# Mutating an antibody Fv against a bacterial heavy metal transport/detoxification protein

Target sequence: MKFKVKNVNCINCVNLIKNSLQDEYGPIDIDLENKILNVNLQEEQLENFKNEIQDLGFEIVERI

Starting Fv, heavy and light variable domains: VH: EVQLVESGGGLVKPGGSLKLSCAASGFNFEEYAMSWVRQTPEKRLEWVATIFQYTFQKYYPDSVKGRFTISRDNAKNSLYLQMSSLRSEDTAMYYCARAATPRRLPHFMEYWGQGTSVTVSS VL: EIVLTQSPALMAASPGEKVTITCSVSLSISSRRLFWYQQKSETSPKPWIYGTSNLASGVPVRFSGSGSGTSYSLTISSMEAEDAATYYCQQHSGPLVTFGGGTKLEIK

The target was a bacterial heavy metal transport/detoxification protein, or possibly one domain of it. All structures and outcomes here are computational predictions, not assay results. Numbering is sequential along each chain and follows no antibody scheme. Binder residues are labelled heavy or light, and all others belong to the target.

The site combined helical residues, including N12, L16, S20, E24 and E52 through L56, with loop residues such as N7, G57 and F58. In CDR-H2, heavy F52 lay against D55, L56 and G57, heavy Y54 against N12 and L16, and heavy T55 against N7 and F58, while heavy Q57 hydrogen-bonded to N7. Heavy R104 and light R32 each formed salt bridges with E24 and E52, and light R33 paired with D55.

Each mutant was made from, and compared with, the current lead, which was initially the starting Fv.

## Light R to H at position 32 and G to R at position 94

When light R to H at position 32 and G to R at position 94 were made, predicted binding went down. The mutant could not be placed reliably on the target. Histidine, short and mostly neutral, probably replaced the salt bridges to E24 and E52 poorly. Arginine also added bulk where glycine had only grazed target Q54 and D55, so either mutation could have been responsible.

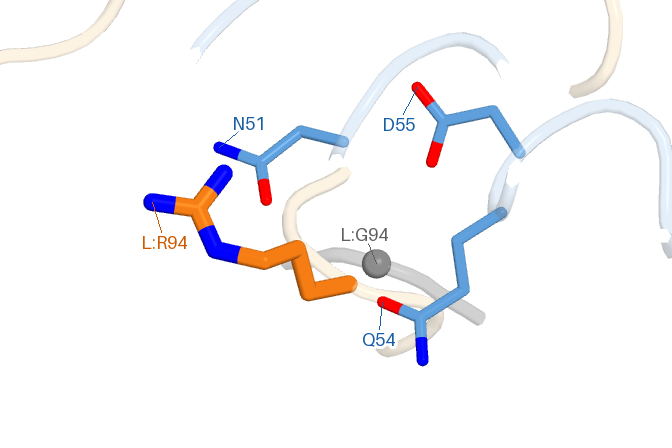
Light G to R at position 94 near target N51, Q54 and D55, with the old side chain gray, the new one orange and target residues blue. Here and below, any dashes link polar atoms that lie close in one sampled model; only those that persist from model to model count as bonds in the text.

## Heavy F to Y at position 52 and T to D at position 55

Taken together, heavy F to Y at position 52 and T to D at position 55 appeared to disfavor predicted binding strongly. No dependable binding mode emerged. The pair added a hydroxyl near L56 and G57 and a charge near N7 and F58. Burying either without a partner could have been costly.

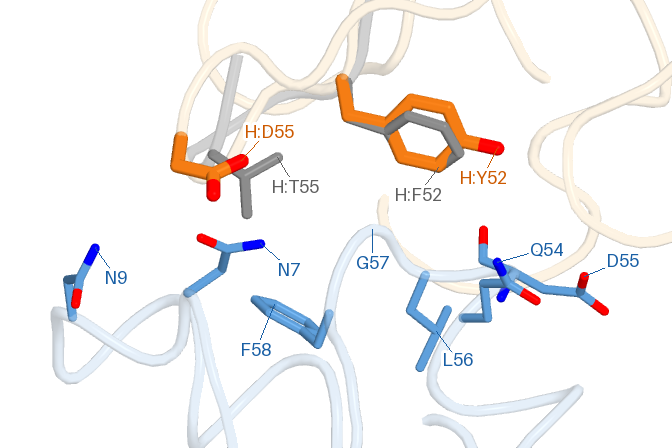
Heavy F to Y at position 52 and T to D at position 55, overlaid on the earlier pose, near target N7, D55, L56, G57 and F58.

## Light R to E at position 32 and H to N at position 92

Once light R to E at position 32 and H to N at position 92 were in the sequence, predicted affinity was far lower. The mutant's placement was uncertain. Repulsion between the new glutamate and target E24 and E52 was a plausible cause, although replacing light H92, which had brushed D55, may also have mattered.

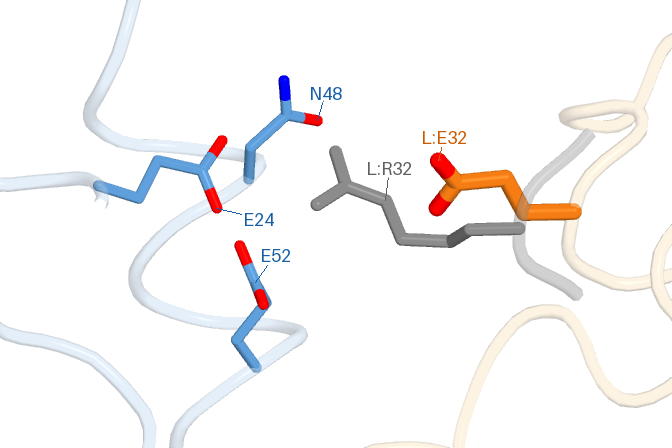
Light R to E at position 32 near target E24, N48 and E52.

## Heavy F to M at position 52 and light R to K at position 32

The binder was altered by heavy F to M at position 52 and light R to K at position 32, and its modelled grip tightened. Lysine preserved the positive charge and both salt bridges, to E24 and E52. Methionine gave up the contact with D55 but still lay against L56 and G57, where a flexible nonpolar chain may have fitted better than a ring. Neither mutation could be credited separately, and both passed into the new lead.

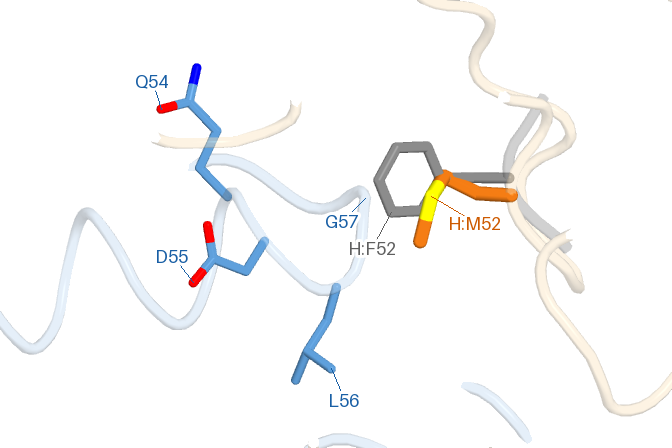
Heavy F to M at position 52 near target Q54, D55, L56 and G57.

## Heavy Y to F at position 54 and light H to A at position 92

When heavy Y to F at position 54 and light H to A at position 92 were made, predicted binding fell sharply. No trustworthy complex was obtained. The mutations removed a hydroxyl from the ring beside N12 and L16 and an imidazole from beside D55, and this mutant alone could not separate their effects.

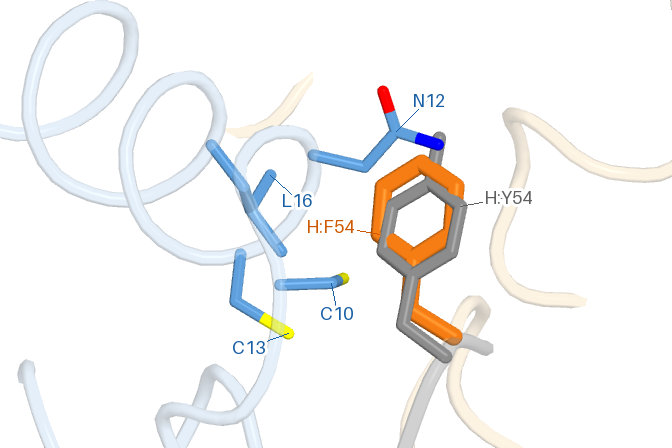
Heavy Y to F at position 54 near target C10, N12, C13 and L16.

## Heavy Y to F at position 54 and R to P at position 103

Taken as a pair, heavy Y to F at position 54 and R to P at position 103 appeared roughly neutral for predicted binding, and the lead was retained. Phenylalanine still covered N12 and L16. Proline lost the arginine's contact with N19 and its backbone hydrogen bond to S20, while heavy P102 replaced heavy R104 against S20. The tyrosine hydroxyl thus seemed dispensable, which pointed to light H92 as the likelier source of the preceding loss.

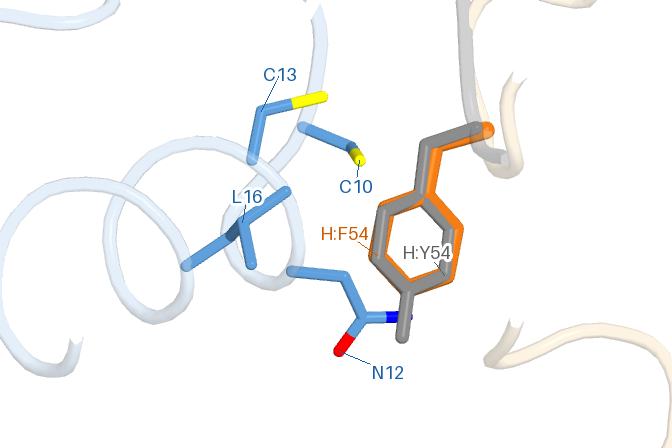
Heavy Y to F at position 54 beside target N12 and L16, with C10 and C13 also drawn.

## Heavy P to L at position 106

Once heavy P to L at position 106 was in the sequence, predicted affinity was lower. Proline had lightly touched D55 and L56, whereas leucine made no lasting contact. Heavy L105 came against L21, E52 and L56, but heavy R104 left S20. The proline may have mattered chiefly by restraining the shape of CDR-H3.

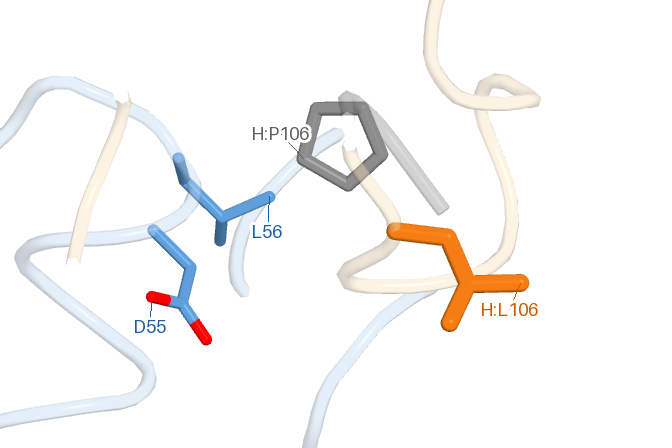
Heavy P to L at position 106 near target D55 and L56.

## Heavy P to E at position 106

The binder was altered by heavy P to E at position 106, and its modelled grip loosened. Glutamate skimmed D55 and L56 much as proline had, so the contacts did not explain the loss. A freer backbone, or a negative charge near D55, might have done so.

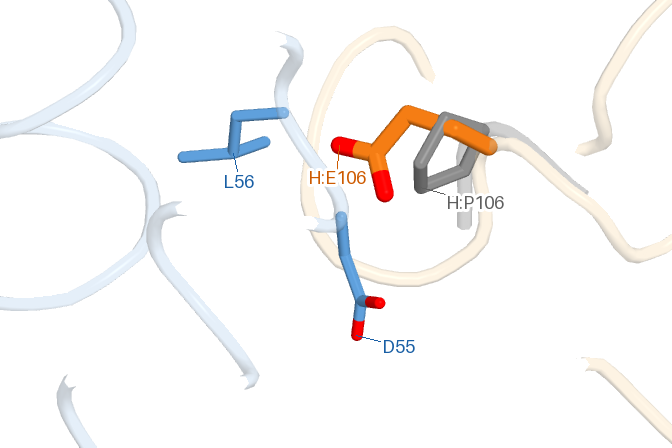
Heavy P to E at position 106 near target D55 and L56.

## Heavy P to L at position 106 and light H to Y at position 92

When heavy P to L at position 106 and light H to Y at position 92 were made, predicted binding dropped steeply. The mutant had no well-defined position on the target. The leucine alone had cost less, so replacing light H92 probably added to the damage, perhaps because tyrosine was too large for the space beside D55.

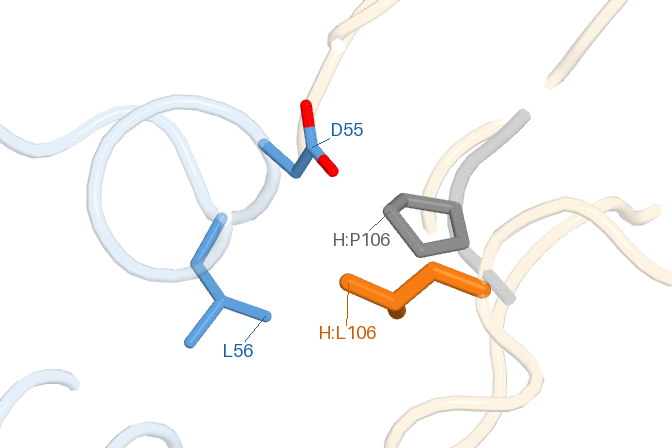
Heavy P to L at position 106, in the double mutant, near target D55 and L56.

## Heavy T to N at position 55 and A to P at position 100

Taken together, heavy T to N at position 55 and A to P at position 100 appeared to favor predicted binding strongly. Threonine had simply rested against N7 and F58, whereas asparagine hydrogen-bonded to the backbone of both N7 and G57. A small amide, able to donate and accept, suits such exposed loop backbone. Heavy Y59 also gained a hydrogen bond to the G57 backbone, while heavy R104 left S20.

Heavy P100, like the alanine before it, made no steady contact, but it may have stiffened CDR-H3. The two effects were not separated, and this mutant became the lead.

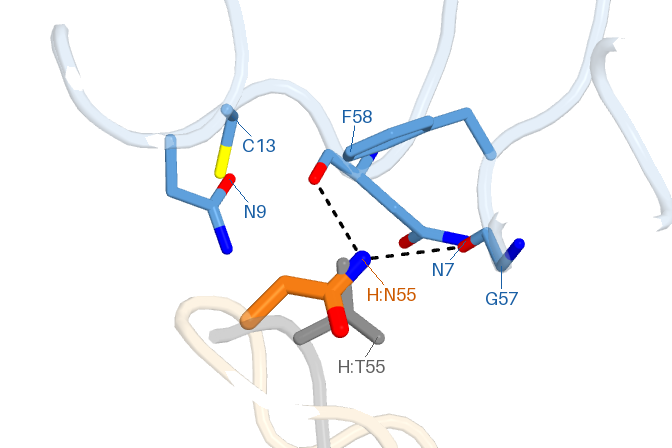
Heavy T to N at position 55 near target N7, G57 and F58.

## Heavy F to L at position 108

Once heavy F to L at position 108 was in the sequence, predicted affinity was higher. Neither side chain consistently touched the target, but heavy Q57 regained a hydrogen bond to N7. The benefit was presumably indirect, perhaps through packing within the Fv. The leucine was carried into the new lead.

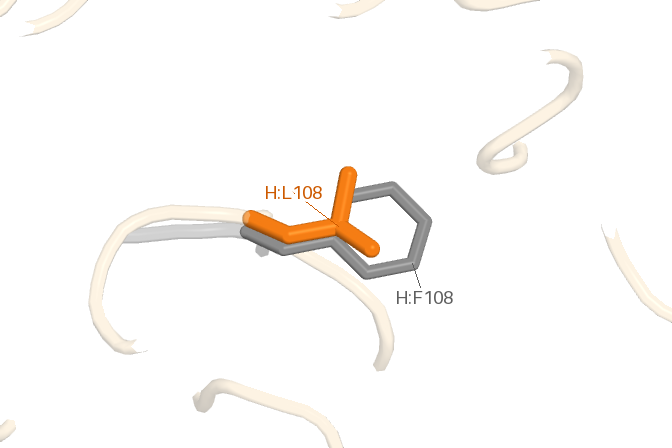
Heavy F to L at position 108, with no target residue close enough to be drawn.

## Heavy Q to I at position 53

The binder was altered by heavy Q to I at position 53, and its modelled grip loosened greatly. Both side chains lay against L16, and light P95 even gained a contact with target Q54, so the contacts left the loss unexplained. A branched side chain may have suited CDR-H2 poorly.

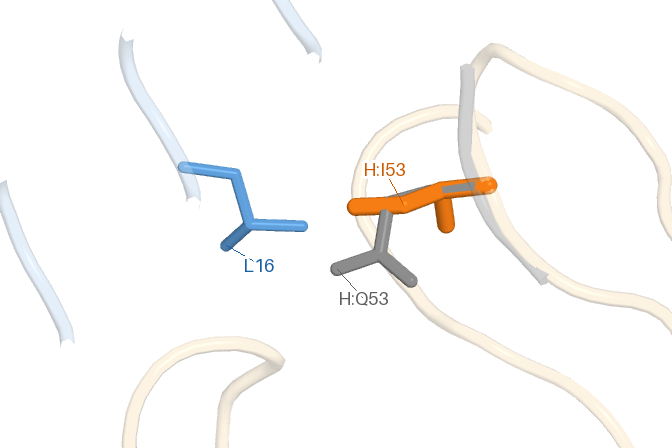
Heavy Q to I at position 53 beside target L16.

## Heavy N to Y at position 55 and H to G at position 107

When heavy N to Y at position 55 and H to G at position 107 were made, predicted binding went far down. Tyrosine traded the hydrogen bonds to the N7 and G57 backbone for contact with C13 and F58. Glycine lost the histidine's hydrogen bond to the D55 backbone. The Fv shifted, gaining interactions with S20, E52 and L56, but heavy Q53 left L16, heavy Y54 left N12 and heavy R103 left N19. The new contacts apparently could not make up for the old ones.

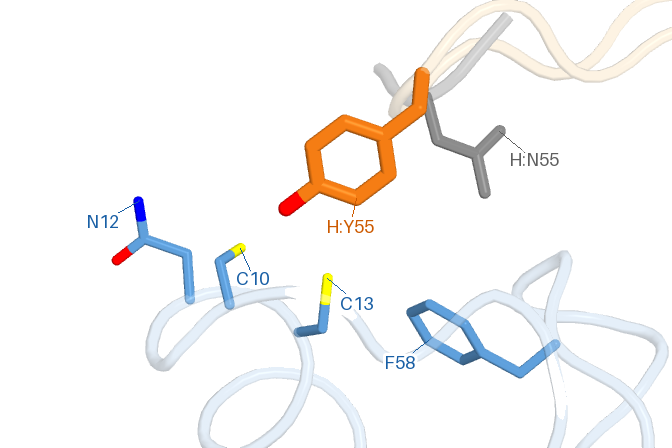
Heavy N to Y at position 55, with the old binder overlaid on the new pose, near target C10, N12, C13 and F58.

## Heavy Y to Q at position 54 and H to K at position 107

Taken as a pair, heavy Y to Q at position 54 and H to K at position 107 appeared to disfavor predicted binding markedly. No reliable complex was modelled. Glutamine lacked the ring that tyrosine and phenylalanine had laid over N12 and L16, and lysine may not have reproduced the hydrogen bond to the D55 backbone. Either change could have contributed.

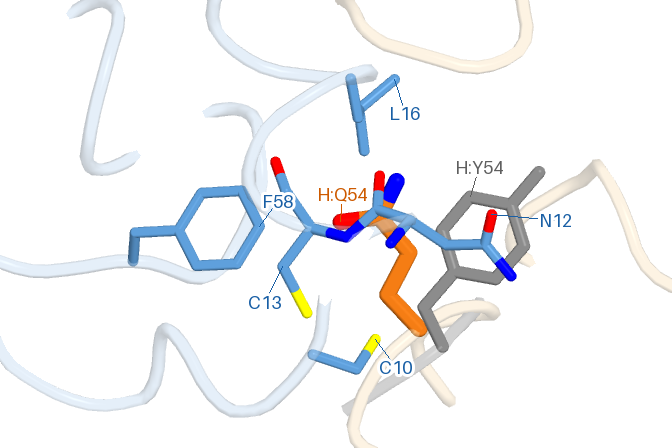
Heavy Y to Q at position 54, overlaid on the earlier pose, near target N12, C13, L16 and F58.

## Heavy P to L at position 106, in the current lead

Once heavy P to L at position 106 was in this later sequence, predicted affinity was again lower. Proline had only grazed D55, and leucine now settled against L56, but heavy Q57 lost its hydrogen bond to N7. The repeated loss supported a structural role for the proline.

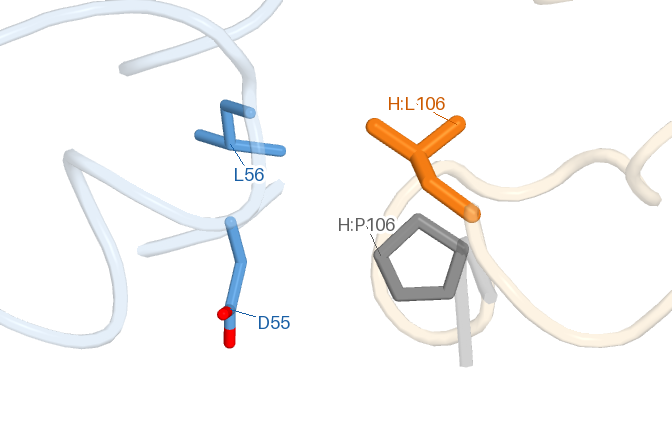
Heavy P to L at position 106 in the later lead, near target D55 and L56.

## Heavy N to Y at position 55 and Q to S at position 57

The binder was altered by heavy N to Y at position 55 and Q to S at position 57, and its modelled grip loosened severely. Its placement became uncertain. Both amides that had hydrogen-bonded to N7 were gone, and tyrosine was probably too bulky, and serine too short, to replace them.

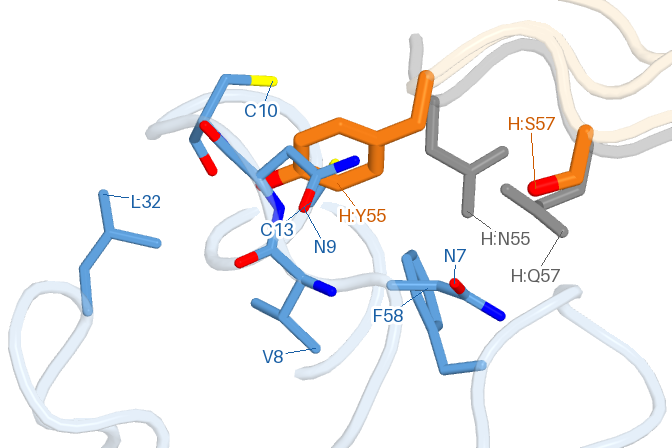
Heavy N to Y at position 55 and Q to S at position 57, overlaid on the earlier pose, near target N7, N9, C13 and F58.

## The final design and what the target favored

Best design overall: VH: EVQLVESGGGLVKPGGSLKLSCAASGFNFEEYAMSWVRQTPEKRLEWVATIMQYNFQKYYPDSVKGRFTISRDNAKNSLYLQMSSLRSEDTAMYYCARAPTPRRLPHLMEYWGQGTSVTVSS VL: EIVLTQSPALMAASPGEKVTITCSVSLSISSKRLFWYQQKSETSPKPWIYGTSNLASGVPVRFSGSGSGTSYSLTISSMEAEDAATYYCQQHSGPLVTFGGGTKLEIK

This Fv carried heavy M52, N55, P100 and L108 and light K32. Its predicted binding was far better than that of the starting Fv, and its interface was modelled with confidence.

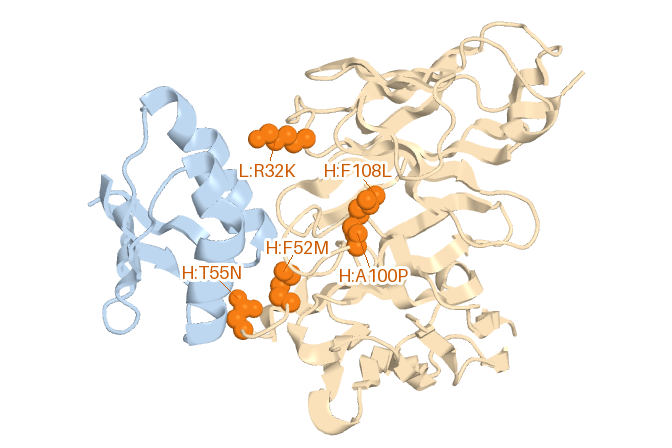
The final complex, with the target pale blue, the binder pale orange and side chains that differ from the start as orange spheres.

The predictions favored amides at heavy positions 55 and 57 for hydrogen bonding to the target around N7 and G57, supported by heavy Y59. Beside them, they favored methionine at heavy 52 against L56 and G57, glutamine at heavy 53 against L16, and an aromatic ring at heavy 54 over N12 and L16. The acidic residues were best met by positive charges, with light K32 paired to E24 and light R33 to D55. Heavy H107, light H92 and light G94 also gathered around D55. Within CDR-H3, the preferred design had prolines at heavy 100 and 106 and leucine at heavy 108.

The predictions argued most directly against isoleucine at heavy 53 and leucine or glutamate at heavy 106. With less certainty, because the evidence came from paired mutations, they also argued against losing the positive charge at light 32, placing aspartate or tyrosine at heavy 55, removing the ring at heavy 54, or replacing either histidine beside D55.